The target is a type II toxin-antitoxin system mRNA interferase toxin of the RelE/StbE family, from Archaea.

Target sequence: MQYKFEIKPKLEKKLKKIKNKDYAMFKAVRDKVGAIIKNPYHYNPLRYDLKGLRRVHIGKSHVLVFEIDEPLKTIRFLDLGHHDEIYGKRRSGF

Starting minibinder sequence: MIWLEMRYGDVRIDLILEDGKIKVAVRGSISPETLRFLINFALEVQMFAETENLREEEGMSQEEAESVVDALYSHVEFQ

A model of the two together, with the target as the first chain:
């Protein structure tokens, strides 16, 4: 069965902006969302997001944040941002 | 058969593909602009996923797979 997906309003607003300003980035996010829905566990969790939060890179500078709600069979797409902004909420951990 | 279920806040949006037609069901309150954006986004996401399935599972070229998917969604208008 295919996963459902949820788009948080914060992410929707950012997607609208990049569709107008950086269509290549918009396409990359769209394509990644499609790949994630088909195989969500391909993308390993980051250390601090062991509660199901996952992050994937979009191009060289941006990160898409999502989580998997397995009981509801839903992938929840939370945010897109520049690498420095997303990881700046926590210490850099590479 | 529900083809794709999407949520946006407290709003649920279902897209059902049957016989080359897409049925849309919306539960909740959502602006027309945001609904149009989300429907188009969901359709494009699904078209990409199906193109990738054809490439990976059927061995089609990218152009071949895109042509098949475009034909399946030929009744959909992105306005």
């Amino acid at each position: 069965m295919q996963y459902k997906f949820e788009i948080k309003p914060k992410l929707e607003k950012k997607l609208k902006k990049i569709k107008n300003k950086d269509y290549a980035m918009f396409k990359a996010v769209r394509d990644k969302v499609g790949a994630i829905i088909k195989n969500p566990y391909h993308y390993n969790p980051l250390r601090y997001d062991l509660k199901g939060l996952r992050r994937v890179h979009i191009g060289k500078s941006h990160v898409l944040v999502f989580e998997i709600d397995e009981p509801l069979k839903t992938i929840r797409f939370l945010d897109l941002g520049h690498h420095d902004e997303i990881y700046g909420k926590r210490r850099s951990g590479f | 058969m529900i083809w794709l279920e999407m949520r946006y806040g407290d709003v649920r949006i279902d897209l059902i593909l049957e016989d080359g037609k897409i049925k849309v069901a919306v539960r909740g309150s959502i602006s027309p602009e945001t609904l149009r954006f989300l429907i188009n986004f969901a359709l494009e996401v699904q078209m990409f996923a199906e193109t990738e399935n054809l490439r990976e599972e059927e061995g089609m070229s990218q152009e071949e797979a895109e042509s098949v998917v475009d034909a399946l969604y030929s009744h959909v208008e992105f306005q």

All structures and binding changes described here are computed predictions rather than measurements.

## Mutant 1: A49I

A49I, in the binder's first helix, is predicted to improve binding greatly. The alanine only grazes target G34 and K38, whereas isoleucine rests against both and also reaches I37. A glycine leaves room on the surface of a helix, and the larger, branched hydrophobe probably fills that room over target G34. Binder L4 loses its contact with target F5, but the mutant still becomes the current lead.

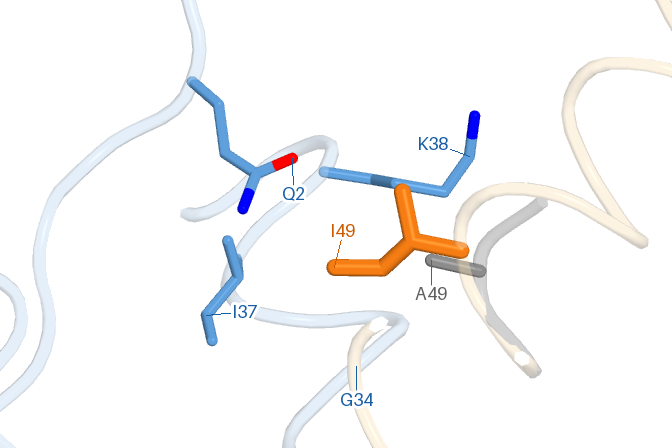
A49I, with the old side chain in gray, the new one in orange, and target Q2, G34, I37 and K38 in blue. Only one of the repeated predictions is pictured each time, with dashes for its possible hydrogen bonds; the text goes by what most predictions agree on, which may be fewer bonds.

## Mutant 2: E44W

Predicted binding is essentially unchanged by E44W, in the same helix. The glutamate lies against target R30 and forms a salt bridge with it; tryptophan keeps the packing and gives up the charge pair. Either the bridge is worth little, or a broad ring against the arginine makes up for it. The current lead keeps E44.

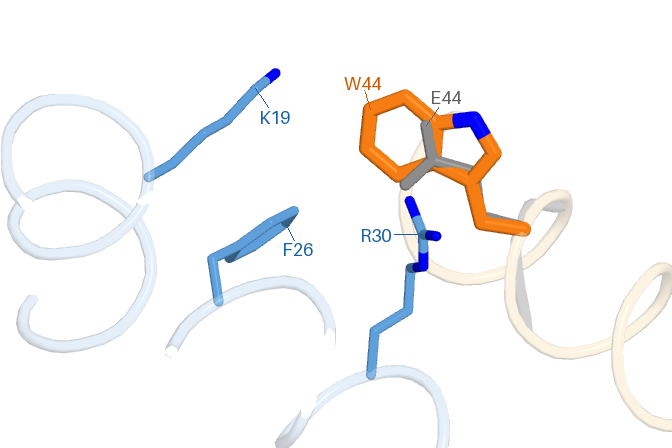
E44W beside target K19, F26 and R30.

## Mutant 3: N53D

N53D, farther along the helix, is computed to be unfavorable. The asparagine's hydrogen bond to target K38 becomes a salt bridge, and binder L4 regains target F5, so the contacts alone do not explain the loss. One possibility is that another negative charge sits poorly among binder E50, E52, E56 and E57. The asparagine stays.

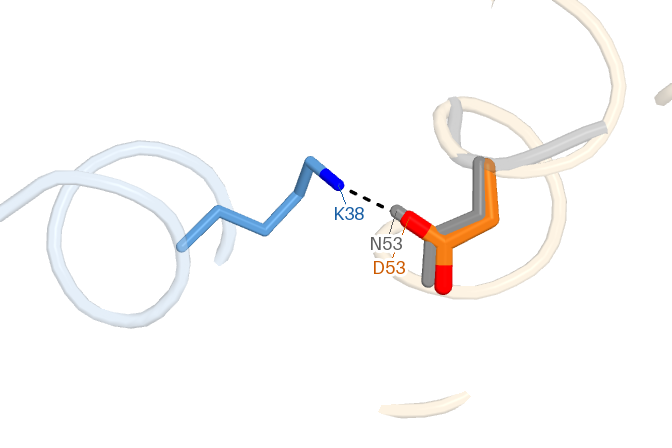
N53D next to target K38.

## Mutant 4: I49R

I49R is predicted to impair binding severely. Where isoleucine fits against target G34, I37 and K38, arginine makes only glancing contact with Q2, G34 and I37. Binder Q46 also loses its hydrogen bond to target Q2, and binder A42 leaves target F5, although binder L4 returns to it. A long, charged side chain seems ill suited to this small nonpolar site, particularly with a lysine at its rim. The current lead retains I49.

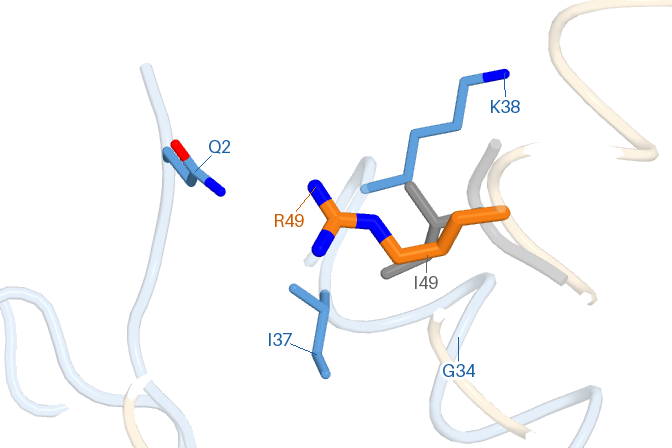
I49R among target Q2, G34, I37 and K38.

## Mutant 5: L4Q

In the binder's first strand, L4Q is computed to be neutral. The leucine of the current lead merely brushes target Q2, while glutamine settles against target F5. Elsewhere, binder L38 loses contact with target I7, so the gain and the loss may cancel. This mutant does not replace the current lead.

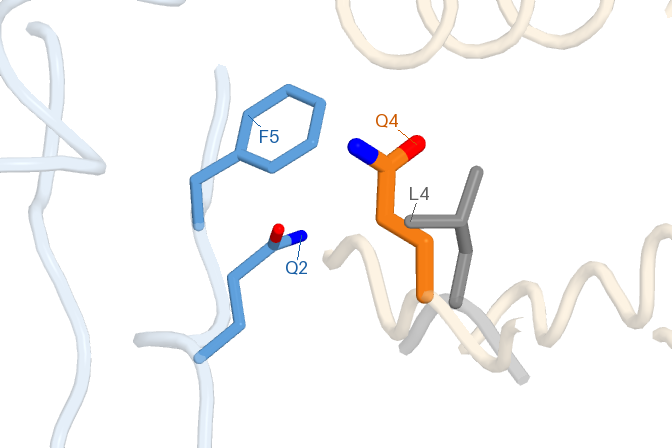
L4Q with target Q2 and F5.

## Mutant 6: Y8R and I49Q

Together, Y8R in the first strand and I49Q in the helix are predicted to impair binding. The tyrosine covers target P9 and E12 and hydrogen-bonds to E12; arginine offers only a salt bridge to E12. Glutamine at 49 still touches target G34 and hydrogen-bonds to its backbone and to target Q2, but lets go of I37 and K38.

Binder T34, L38 and Q46 also lose contacts, while L4 regains target F5. Both mutations trade nonpolar packing for polar interactions, which may be the trouble, though their shares cannot be separated. Neither is kept.

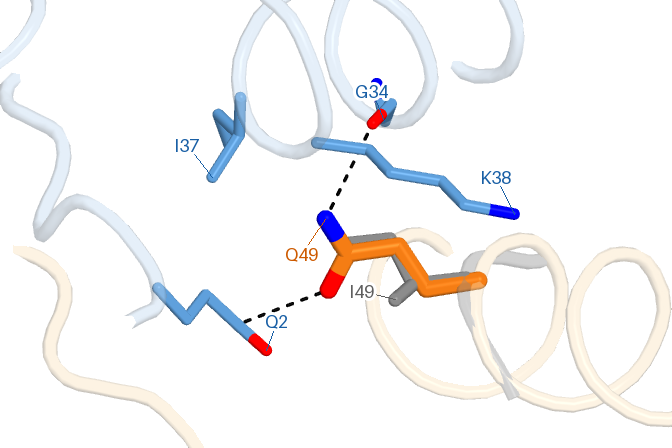
I49Q, one mutation of the pair, with target Q2, G34, I37 and K38.

## Mutant 7: E33D

E33D, near the start of the first helix, makes no appreciable difference to predicted binding. Aspartate forms a salt bridge with target K16 just as glutamate does, presumably because the flexible lysine can accommodate an acid that is one methylene shorter. The current lead stays as it is.

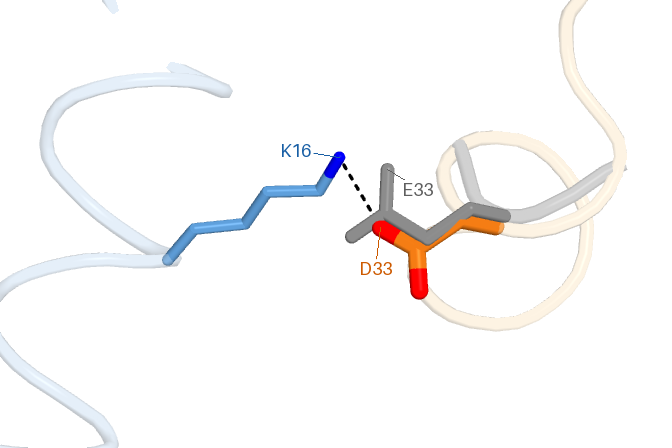
E33D beside target K16.

## Mutant 8: Y8F

With Y8F, computed binding stays about level. Phenylalanine preserves the ring's contacts with target P9 and E12 and drops the hydrogen bond to E12. This comparison removes just the hydroxyl, and suggests that its hydrogen bond contributes little. The tyrosine remains in the current lead.

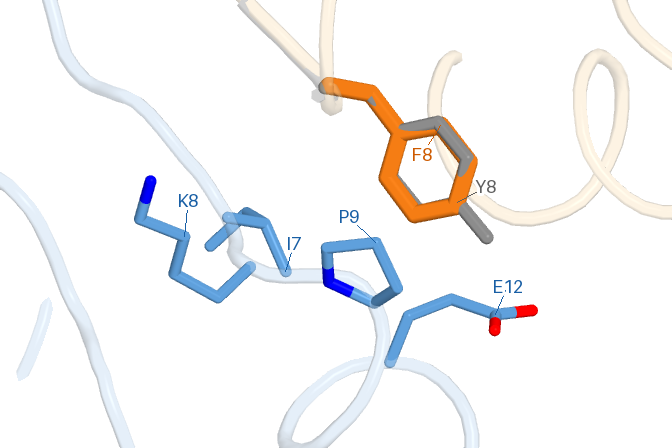
Y8F with target I7, K8, P9 and E12.

## Mutant 9: L4Q and G9E

Combining L4Q with G9E, in the loop after the first strand, is computed to be favorable. Binder Q4 again lies against target F5, and glutamate at 9 rests on target P9, where glycine only skims E6, I7 and P9. Binder W3 gains a backbone hydrogen bond to target Q2, binder M6 reaches target I7, and binder F37 reaches target K19. In exchange, binder L38 and A42 lose target I7 and F5, respectively.

Since L4Q alone is neutral in the same background, the gain likely comes from G9E, by itself or in concert with Q4. Replacing glycine may steady the loop as well as add contact surface. Both mutations join A49I in the current lead.

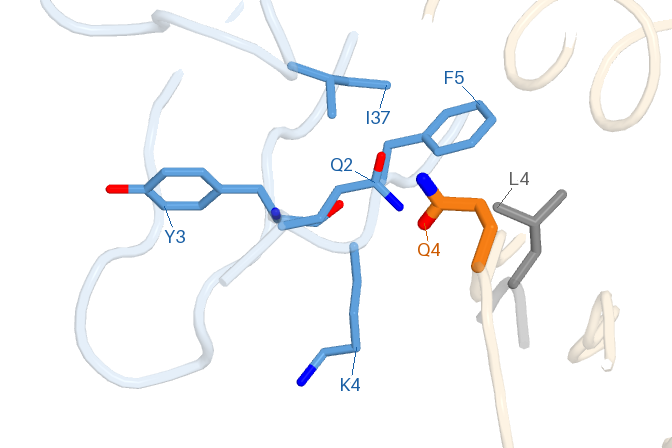
L4Q, one mutation of the pair, with target Q2, Y3, K4, F5 and I37.

## Mutant 10: E5M

E5M, in the first strand, is predicted to leave binding much as it is. Both side chains lie along target K4, and the main-chain hydrogen bonding to target F5 persists. This position appears to work mostly through strand pairing, with no particular need for an acid opposite the lysine. E5 is retained.

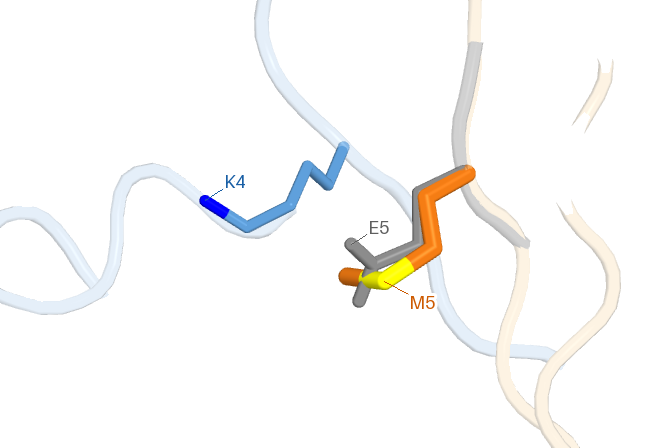
E5M alongside target K4.

## Mutant 11: E9W

The loop mutation E9W is computed to be neither favorable nor unfavorable. Tryptophan leans on target P9 just as glutamate does. That such different residues perform alike suggests that having a side chain here matters more than its charge or bulk. The current lead keeps E9.

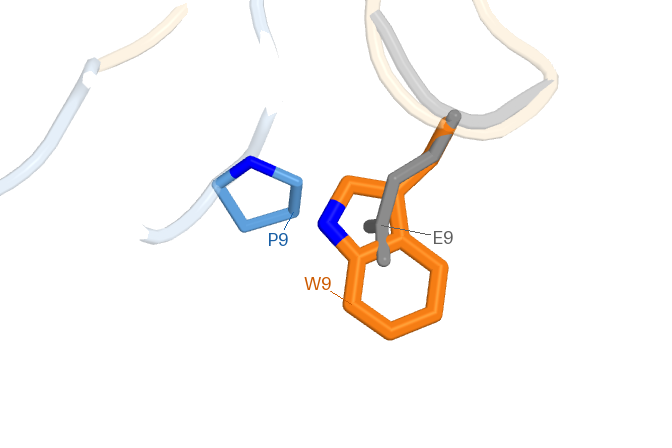
E9W next to target P9.

## Mutant 12: F37Q and E44D

The helix mutations F37Q and E44D are together predicted to impair binding drastically. In the current lead, binder F37 nestles among target E12, L15, K16, K19 and F26, and binder E44 pairs with target R30. The mutant cannot be placed reliably on the target, so its contacts are unknown. The earlier tolerance of E44W casts suspicion on the loss of the phenyl ring at 37, but this pair does not isolate it. Both mutations are set aside.

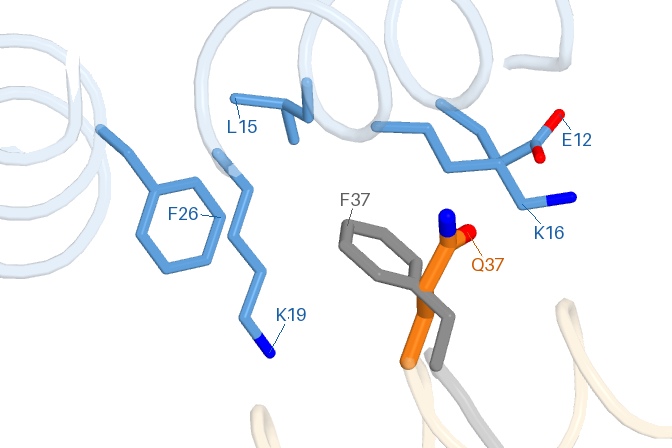
F37Q, with the mutant overlaid on the current lead's pose, among target E12, L15, K16, K19 and F26.

## Mutant 13: F37K

F37K alone is computed to be strongly unfavorable. Again there is no dependable model of the complex, and this time a single substitution is enough. The phenyl ring normally meets target L15 and F26, with K16 and K19 alongside. Lysine probably both forfeits that hydrophobic fit and brings a positive charge close to like charges. F37 stays.

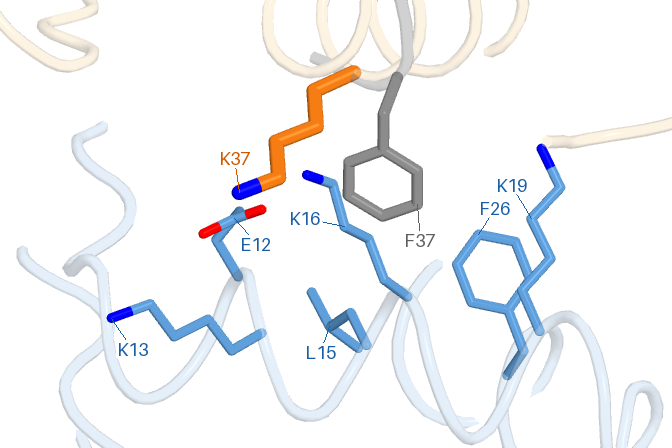
F37K, superposed on the current lead's pose, with target E12, K13, L15, K16, K19 and F26.

## Mutant 14: Y8N

Y8N is predicted to impair binding. Asparagine holds no consistent contact with the target, leaving the tyrosine's site on P9 and E12, and the binder shifts. Contacts from binder W3, Q4 and E5 to target Q2, F5 and K4 fall away, while binder R12 picks up target E6 and binder L38 meets target I7 and E12. Set beside the neutral Y8F, this suggests that the aromatic ring helps hold the strand in place. The mutation is not kept.

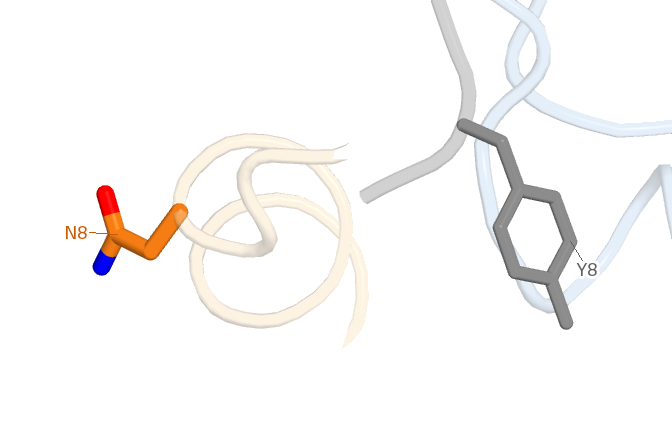
Y8N, with the previous binder overlaid on the new pose and no target residue near enough to draw.

## Mutant 15: W3L

Near the beginning of the first strand, W3L is predicted to improve binding. Leucine makes the same backbone hydrogen bond to target Q2 as tryptophan, so the contacts offer no explanation. The smaller side chain might suit the binder's own fold better, though that is conjecture. W3L is carried into the current lead.

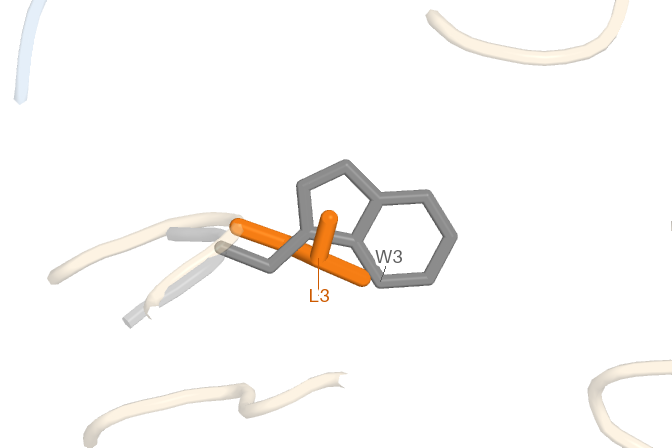
W3L, with no target residue close enough to be shown.

## Mutant 16: Q4I and E56F

Pairing Q4I in the strand with E56F late in the first helix is computed to be highly unfavorable. In the current lead, binder Q4 touches target F5 and binder E56 forms a salt bridge with target K38; the mutant yields no trustworthy placement to compare. Phenylalanine cannot keep that charge pair, and position 4 accepts both leucine and glutamine, so E56F is a plausible cause. An effect of the branched isoleucine cannot be excluded, however, and neither mutation is adopted.

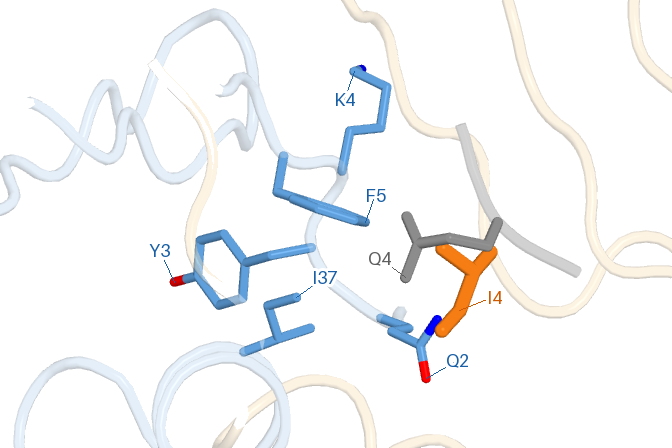
Q4I, with the mutant laid over the current lead's pose, near target Q2, Y3, K4, F5 and I37.

## Mutant 17: E44F

E44F has little effect on predicted binding. Like tryptophan before it, phenylalanine stays against target R30 without the salt bridge, which again suggests that an aromatic face can stand in for the acid. The current lead is unchanged.

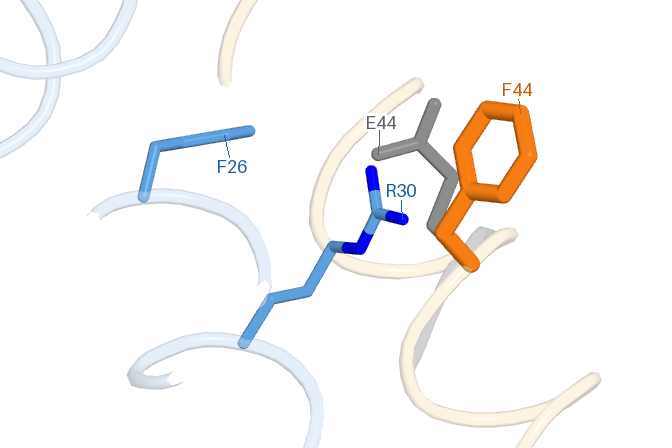
E44F beside target F26 and R30.

## The final design

The best design overall is mutant 15, which carries W3L, L4Q, G9E and A49I. It is predicted to bind far better than the starting design, and its interface is modelled with confidence.

Final sequence: MILQEMRYEDVRIDLILEDGKIKVAVRGSISPETLRFLINFALEVQMFIETENLREEEGMSQEEAESVVDALYSHVEFQ

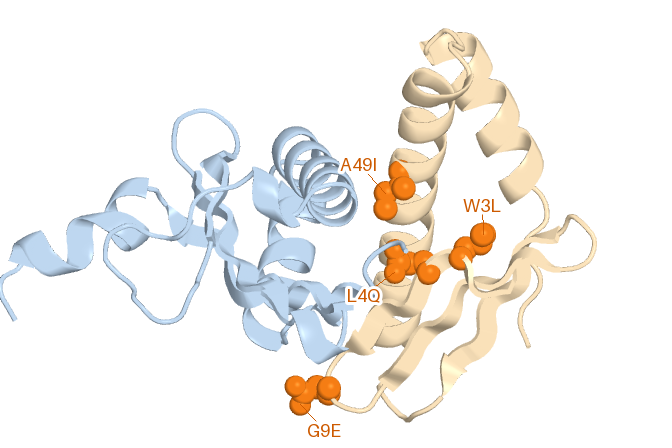
The whole final complex, with the target in pale blue, the binder in pale orange, and side chains that differ from the start as orange spheres.

## What this target wants from a binder

The predictions favor a binder that pairs a strand with the backbone of target F5 and I7 and lays a hydrophobic helix face across the target's helices. On that face, the clearest preferences are for phenylalanine at binder 37, against target L15 and F26, and a nonpolar side chain such as isoleucine at 49, over target G34 and I37. Binder F41, V45 and F48 fill the stretch between them in the model, though none is tested by mutation.

Along the binder's strand and the following loop, the predictions favor an aromatic ring at 8 against target P9 and E12, with or without a hydroxyl. They also prefer leucine to tryptophan at 3 and, with Q4 present, glutamate or tryptophan to glycine at 9. There is latitude elsewhere: binder 5 takes glutamate or methionine, 33 takes either acid, and 44 takes glutamate or an aromatic residue.

The changes to avoid are a positive charge at binder 37 or 49, a small polar residue at 8, and aspartate in place of N53. Glutamine at 37 or 49, arginine at 8, isoleucine at 4 and phenylalanine at 56 also call for caution, though each appears only in an unfavorable pair. On this target, predicted binding is generally better served by preserving well-fitted nonpolar contacts than by adding hydrogen bonds or salt bridges.